# Single edits to a minibinder against the PRC barrel domain of RimM

The binder covers a mixed surface on the PRC barrel domain of ribosome maturation factor RimM from Thermosipho melanesiensis. The target's strands contribute aliphatic side chains and a proline, while the surrounding loops carry charged, small polar and hydrophobic residues.

Target sequence: SDEYYFYEVIGMKVYDEKGIFLGNIDEVIQTGSNDVFVINKDTKDEILIPVIKEYVLQIDKKSNKIVVKLPEWL

Starting minibinder, 86 residues: NIINAMLAEEALVAAFFVRKDGIILRAIIDVGGVFKGSDEAYKEAVKQIKEFVEEAKKILSEEEIEELERMANKIIERLKEIKEAQ

In silico complex, binder last:
Amino acid sequence: SDEYYFYEVIGMKVYDEKGIFLGNIDEVIQTGSNDVFVINKDTKDEILIPVIKEYVLQIDKKSNKIVVKLPEWL
Amino acid sequence: NIINAMLAEEALVAAFFVRKDGIILRAIIDVGGVFKGSDEAYKEAVKQIKEFVEEAKKILSEEEIEELERMANKIIERLKEIKEAQ
């Protein structure tokens, strides 16, 4: 299952689909529709990932790892 | 890029990110109601986008404001199309 509680993902290590380390989950922002992971919050390297299957490919709680596909910015 | 915007249609989220001179501004906007055809949701999303743009204008140059407004308008136009398509 890809279900998670907010507190379970804070601090998890995030990688892209090529295995490149992107940073850690610092915050989960809850919206009315979908959550958004905030990686490297309040830094120049901040990344926002909407939590849906297109972008969050794997949440592996045992290995403390999340794999994502980076969204395209305009 | 110090000015970024995204409409993640499948995630029902629009997001804006501006970084300038050590200041970081971020807006995350739920657009789920727009995908249901709600005029109220569309107007609320546009309001939130415009409020972010006005806040960001306080730290951006004129050229950067033009870039941000172009991105914002592109997302607003797409949201209108989505709402009307129902």
């Amino acid at each position: 299952s890809d279900e998670y509680y907010f507190y379970e993902v804070i601090g998890m290590k995030v990688y892209d689909e090529k295995g490149i380390f992107l940073g850690n989950i610092d915050e989960v922002i809850q919206t009315g529709s979908n959550d958004v992971f905030v990686i490297n919050k309040d830094t120049k390297d901040e990344i926002l990932i909407p939590v849906i299957k297109e972008y969050v490919l794997q949440i592996d709680k045992k290995s403390n790892k999340i794999v994502v596909k980076l969204p395209e910015w305009l | 890029n110090i000015i970024n915007a995204m409409l993640a249609e499948e995630a029902l989220v629009a997001a804006f990110f501006v970084r300038k001179d050590g200041i970081i501004l971020r807006a995350i906007i739920d657009v789920g109601g727009v995908f249901k055809g709600s005029d109220e949701a569309y107007k609320e999303a546009v309001k939130q986008i415009k409020e972010f743009v006005e806040e960001a204008k306080k730290i951006l140059s004129e050229e950067e404001i033009e870039e941000l407004e172009r991105m914002a308008n592109k997302i607003i136009e797409r949201l209108k199309e989505i709402k009307e398509a129902q």

All structures and effects on binding described here are computed, not measured. Each mutant is compared with the parent sequence, meaning the best design up to that point, and edits always refer to binder positions. The starting design cannot be placed reliably on the target, so its own contacts are unknown.

## I28→K

The edit I28→K is predicted to weaken binding. It replaces a branched hydrophobic side chain on the binder's third strand with a long, positively charged one. Neither design has a dependable binding geometry, so contacts cannot explain the result, although the loss of a nonpolar, strand-favoring residue is a plausible cause. The binder keeps I28.

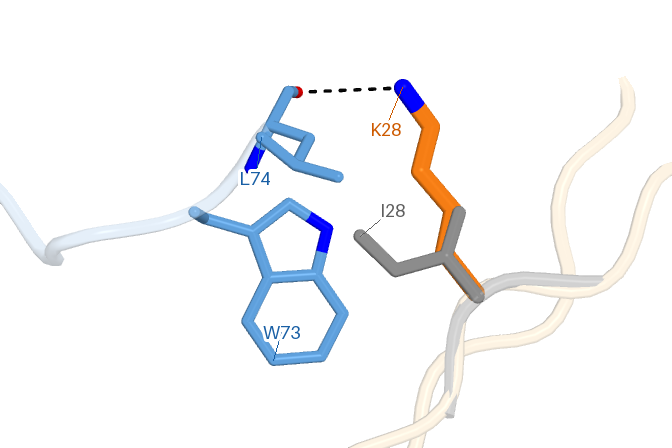
I28→K near target W73 and L74, with the old binder laid onto the new pose, the old side chain in gray, the new one in orange and target residues in blue. In every panel, a dashed line is a polar contact in that particular model; the discussion ignores those that don't recur across predictions.

## L12→G

Predicted binding is essentially unchanged by L12→G, which removes a side chain from the binder's second strand. The mutant can be positioned on the target, but its G12 only grazes target S33. The leucine therefore seems to contribute little in this background, and the parent sequence stays as it is.

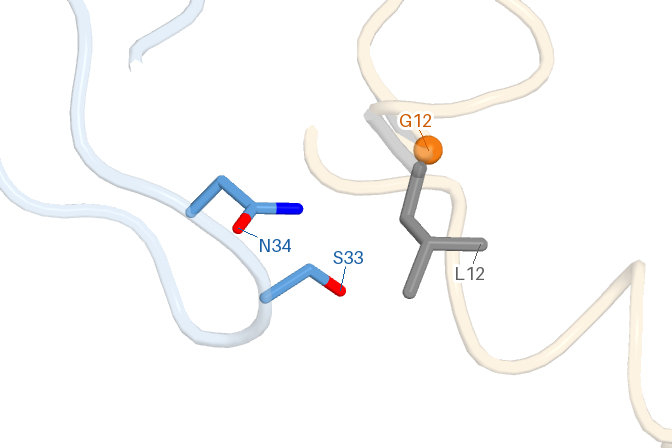
L12→G shown with target S33 and N34.

## N4→F

With N4→F, binding is predicted to weaken. A small polar amide on the binder's first strand becomes a bulky aromatic ring. The placement of the binder is uncertain both before and after, so no particular contact accounts for the loss. The edit is dropped.

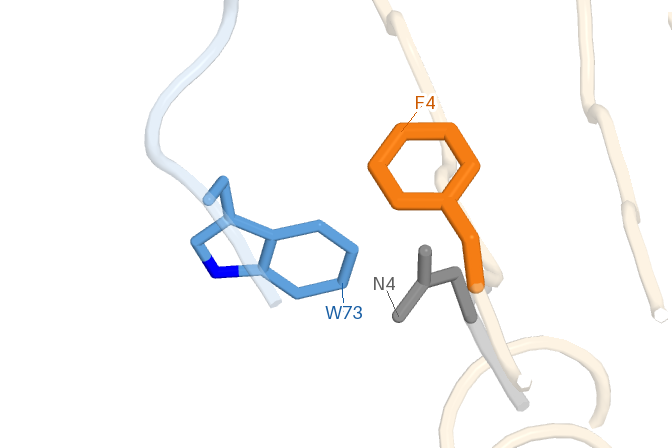
N4→F shown with target W73.

## M6→R

M6→R is predicted to leave binding about the same. The edit exchanges a flexible nonpolar side chain on the first strand for a charged one, and the complex remains poorly defined. A tie between two uncertainly placed designs says little about what the position would prefer in a formed interface. Binder M6 is retained.

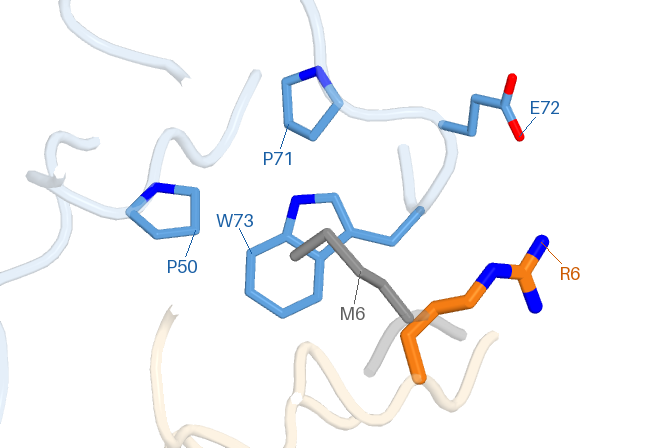
M6→R with target P50, P71, E72 and W73.

## I24→L

The conservative edit I24→L has no appreciable effect on predicted binding. In the mutant, L24 on the third strand rests against target D42, whereas the parent sequence offers no reliable contacts for comparison. The two isomers have similar size and hydrophobicity, which may be why they perform alike. The edit is not carried forward.

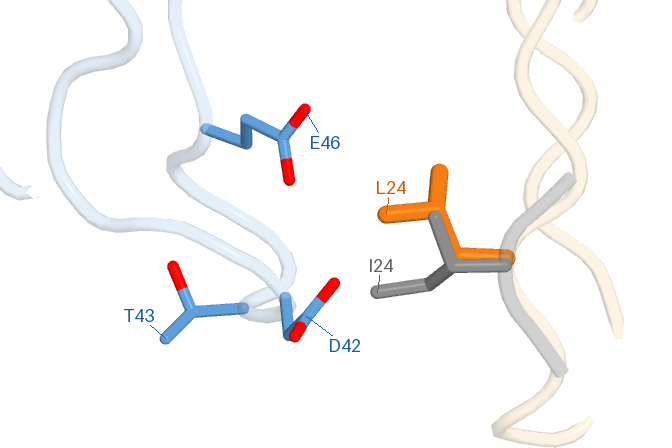
I24→L with target D42, T43 and E46.

## D30→H

D30→H is predicted to weaken binding. A short acidic side chain on the binder's third strand gives way to a larger, mostly neutral imidazole. With neither design settling into a trustworthy position, the models cannot show whether charge, size or hydrogen bonding is responsible. The aspartate stays.

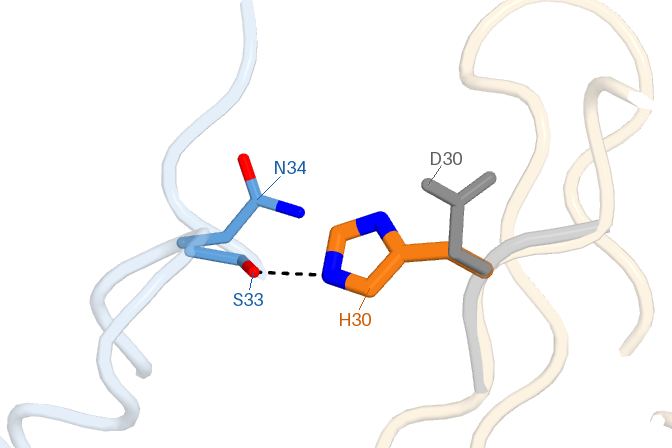
D30→H with target S33 and N34, the old binder superposed on the new pose.

## L12→S

Binding is expected to be largely unaffected by L12→S. This mutant carries a small hydroxyl side chain on the second strand and, like the parent sequence, lacks a well-defined placement. Together with the glycine mutant, it suggests that bulk at binder position 12 matters little in the starting background. Leucine is kept.

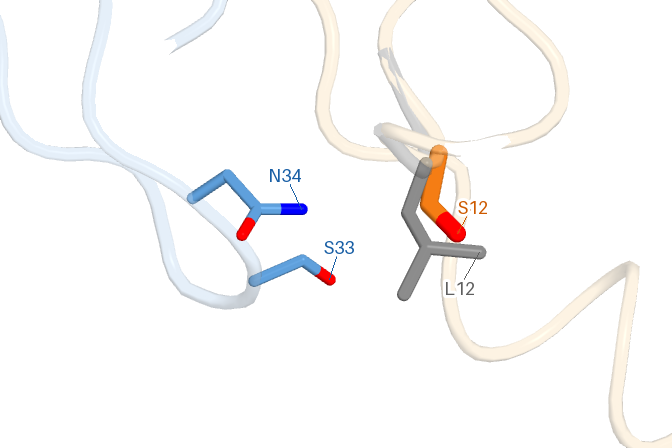
L12→S with target S33 and N34.

## R19→Q

R19→Q is predicted to strengthen binding. Where the parent sequence has no reliable placement, the mutant adopts a defined one, with Q19 on its second strand lying against target K44. Arginine here would bring a positive charge close to that lysine, so a neutral amide may relieve repulsion while remaining long enough to make contact. This mutant becomes the parent sequence.

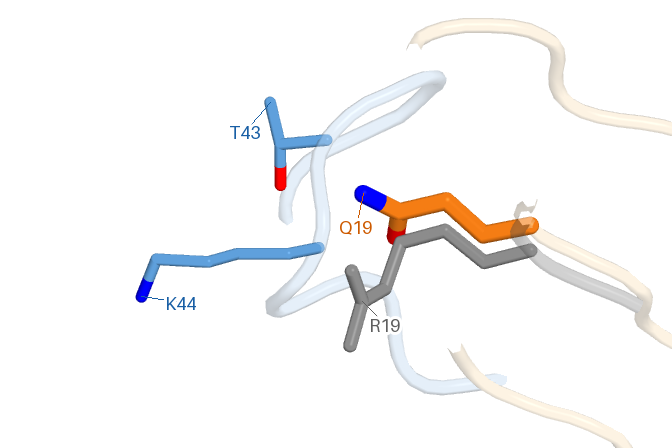
R19→Q with target T43 and K44.

## R26→N

The edit R26→N is predicted to weaken binding sharply. In the parent sequence, R26 on the third strand forms salt bridges with target D42 and E46 and leans on target L48. Asparagine has neither the charge nor the reach to reproduce this arrangement, which probably explains why the mutant can no longer be placed with confidence. The binder retains R26.

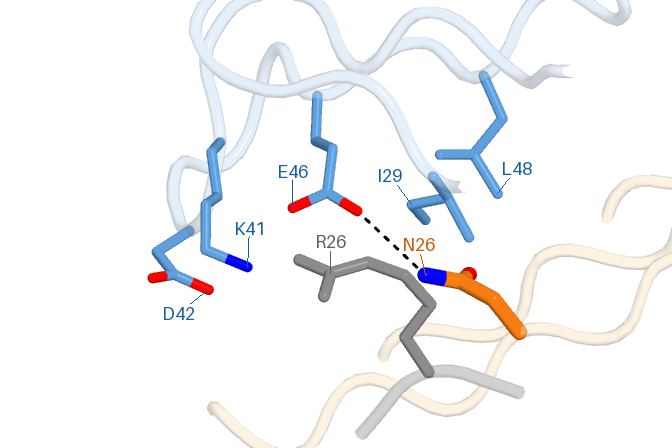
R26→N with target I29, K41, D42, E46 and L48.

## Q19→D

Predicted binding weakens greatly with Q19→D. Binder Q19 contacts target K44, but the aspartate mutant has no dependable binding geometry. An acid might seem a natural partner for lysine, so charge pairing alone does not describe this position. Aspartate is shorter than glutamine, costlier to desolvate and less suited to a strand, any of which could contribute. Glutamine stays.

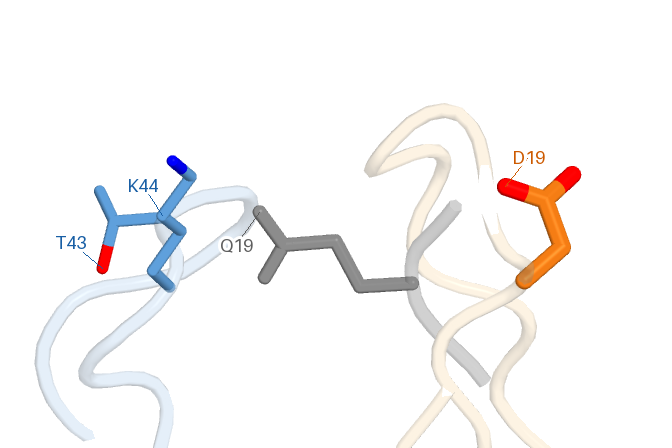
Q19→D with target T43 and K44.

## R26→I

R26→I is predicted to weaken binding by a wide margin. Isoleucine suits a strand and could in principle meet target L48, but it cannot replace the salt bridges from binder R26 to target D42 and E46, and the complex becomes ill-defined. Since both a polar and a hydrophobic replacement fare badly, the long reach and positive charge of arginine appear to be what matters. The edit is discarded.

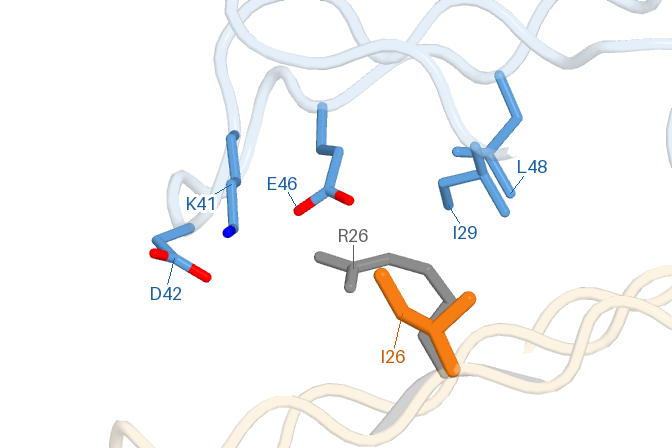
R26→I with target I29, K41, D42, E46 and L48.

## V13→A

For V13→A, the prediction is much weaker binding. Binder V13, on the second strand, only brushes target N34 and V36, yet trimming it to alanine leaves the binder without a reliable position. Such light contacts do not explain so large an effect. The β-branched valine may help to hold the strand in shape, and it remains in the parent sequence.

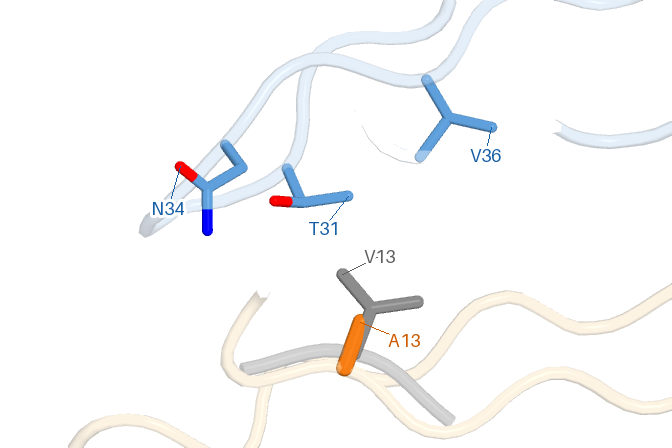
V13→A with target T31, N34 and V36.

## A15→I

A15→I is predicted to strengthen binding greatly. Alanine at this second-strand position reaches only target W73, whereas isoleucine also meets target V36, L48 and P50. The larger side chain probably fills space over the hydrophobic face of the target's strands and shields it from water.

The surrounding interface shifts as well. Binder M6 and V13 gain contact with target P50, and binder F17 with target L48. Contacts are lost between binder I2 and target K44, binder R26 and target L48, and binder D30 and target S33. The edit is carried forward, so the parent sequence now contains A15→I/R19→Q.

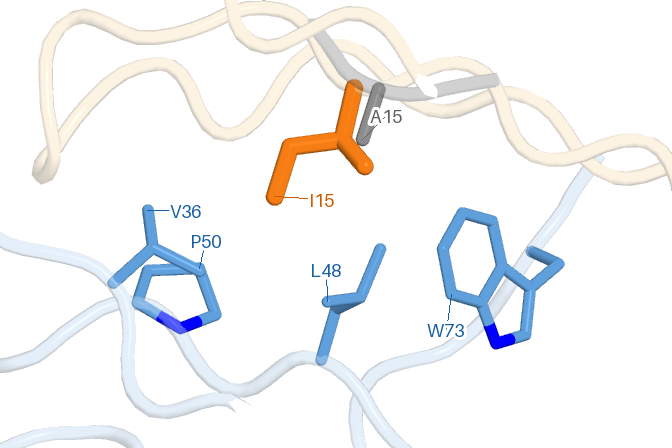
A15→I with target V36, L48, P50 and W73.

## N4→Y

Binding is predicted to weaken severely with N4→Y. Tyrosine lies against target W73, as the asparagine does, but binder I15 loses its contact with that tryptophan, while binder M6 gains one with target Y55. The ring may disturb the way W73 sits against the binder's sheet. Phenylalanine is also unfavorable here, consistent with limited room for an aromatic group. Binder N4 is kept.

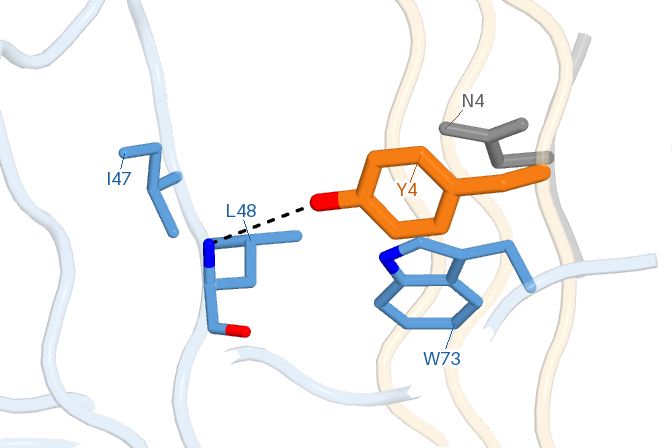
N4→Y with target I47, L48 and W73.

## Q19→H

Q19→H is predicted to weaken binding substantially. Histidine touches target K44 just as glutamine does, so the contacts offer no explanation. Given the results with arginine and aspartate, binder position 19 may need a side chain that is both uncharged and flexible, which a rigid ring would not supply. The parent sequence is unchanged.

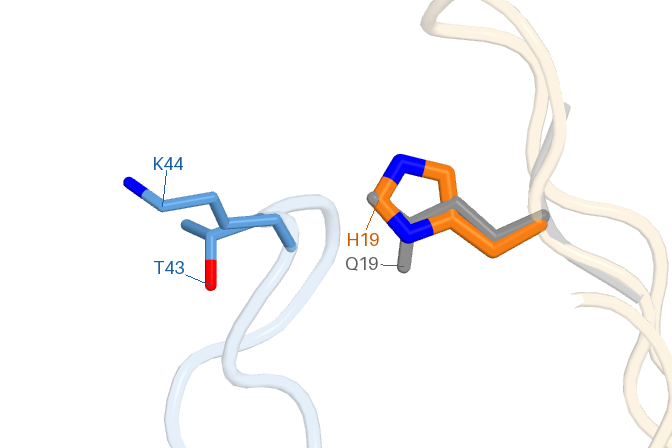
Q19→H with target T43 and K44.

## M6→H

The M6→H mutant is predicted to bind far more weakly. Binder M6 nestles among target P50, P71 and W73, while histidine keeps only the tryptophan contact. A pliable nonpolar chain seems to fit the prolines better than a polar ring does. The indifference to arginine at this position arises in the starting background, which may have no settled contact to lose. Methionine is retained.

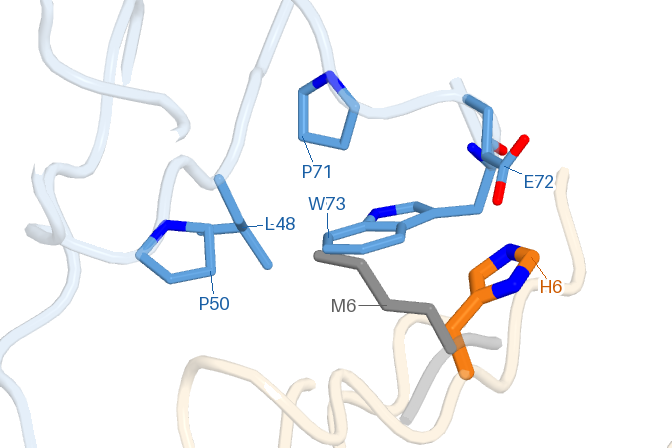
M6→H with target L48, P50, P71, E72 and W73.

## F17→P

F17→P is predicted to strengthen binding. Phenylalanine on the binder's second strand contacts target E46 and L48, whereas proline meets target W73 instead. Binder Q19 gains a hydrogen bond to the backbone of target T43, and binder R26 regains its contact with target L48. In exchange, binder M6 and V13 lose touch with target P50, and binder D30 loses a hydrogen bond to the backbone of target S33.

Proline usually disrupts strands because it lacks a backbone NH, so the benefit is probably specific to this site. Removing the phenyl ring may let binder Q19 and R26 settle more closely against the target. The edit joins the parent sequence.

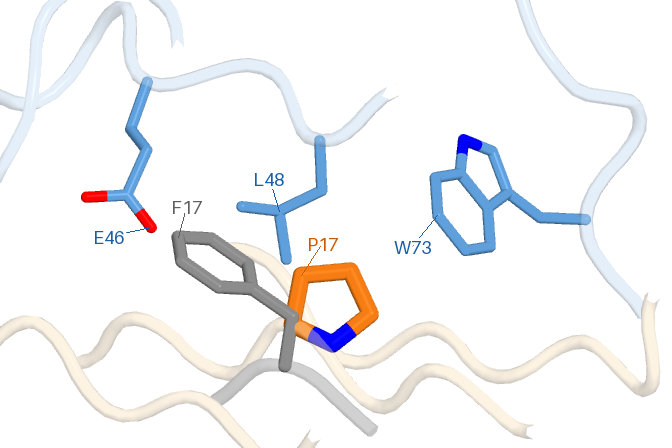
F17→P with target E46, L48 and W73.

## I15→K

The edit I15→K is predicted to weaken binding drastically. In the parent sequence, I15 sits against target L48, P50 and W73, and with lysine there the binder has no credible placement. Burying a charge among these nonpolar residues would be costly, which fits the earlier gain from replacing alanine with a larger hydrophobic residue. Isoleucine stays.

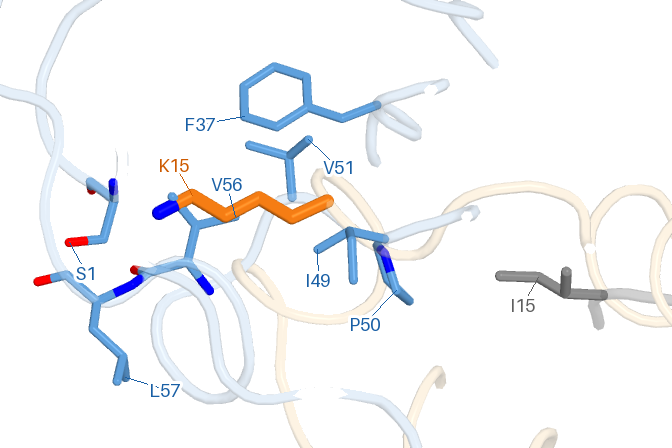
I15→K, with the mutant laid onto the pose of the parent sequence, shown with target S1, F37, I49, P50, V51, V56 and L57.

## M71→H

M71→H makes little difference to predicted binding. The position lies on the binder's third helix, and both methionine and histidine rest against L74, the last residue of the target chain. This contact seems to tolerate a change of chemistry, perhaps because it is partly exposed to solvent. The edit is not adopted.

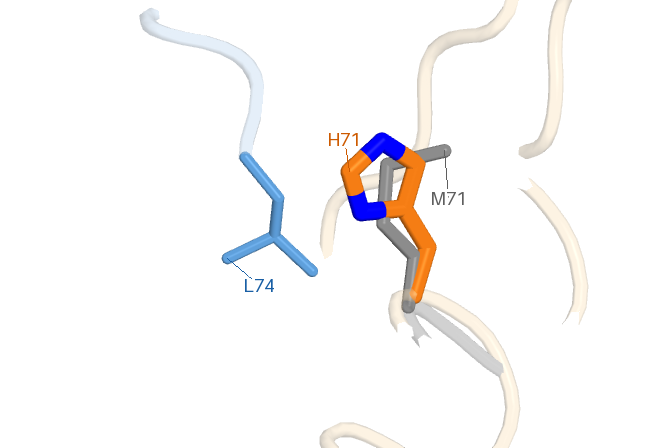
M71→H with target L74.

## A15→I/F17→P/R19→Q

The best design in the series carries A15→I/F17→P/R19→Q. It is predicted to bind far more strongly than the starting design, and its interface is modelled with confidence.

Final sequence: NIINAMLAEEALVAIFPVQKDGIILRAIIDVGGVFKGSDEAYKEAVKQIKEFVEEAKKILSEEEIEELERMANKIIERLKEIKEAQ

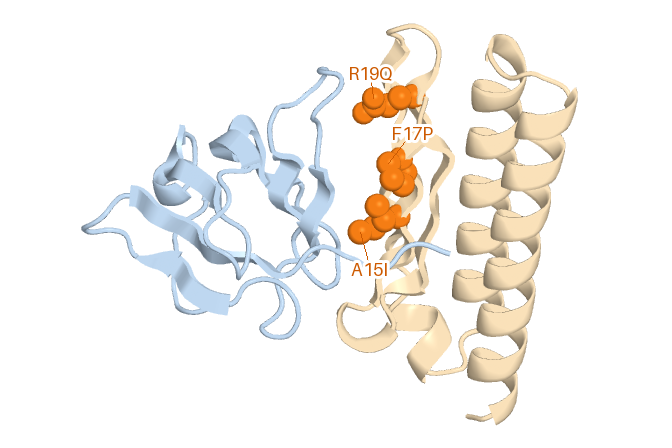
The whole final complex, with the target in pale blue, the binder in pale orange and the side chains introduced by A15→I/F17→P/R19→Q as orange spheres.

## What the target asks of a binder

The predictions favor nonpolar coverage of target L48, P50, P71 and W73. Binder position 15 does best with a sizeable aliphatic residue, isoleucine, and position 6 with a flexible methionine. Compact residues are preferred at the other binder positions around target W73, namely asparagine at 4 and proline at 17, although proline is compared only with phenylalanine. Valine is favored over alanine at binder position 13, possibly for support of the strand.

At the target's charged loop, the models favor arginine at binder position 26, paired with target D42 and E46, and a neutral glutamine at position 19, against target K44 and the backbone of T43. Binder I28 and D30 are also worth preserving. In the final complex, the isoleucine covers target I29 and V36, and the aspartate hydrogen-bonds to target S33 and the backbone of G32, which may explain why their replacements fare worse. Target L74 is held by a backbone hydrogen bond from binder A5 and by side chains of the third helix. Binder positions 12, 24 and 71 tolerate the edits tried, though 12 and 24 are tested only in the uncertain starting background.

The predictions argue against lysine at binder positions 15 and 28, aromatic bulk at 4 and 17, histidine at 6, 19 and 30, a charge of either sign at 19, and any loss of the arginine at 26.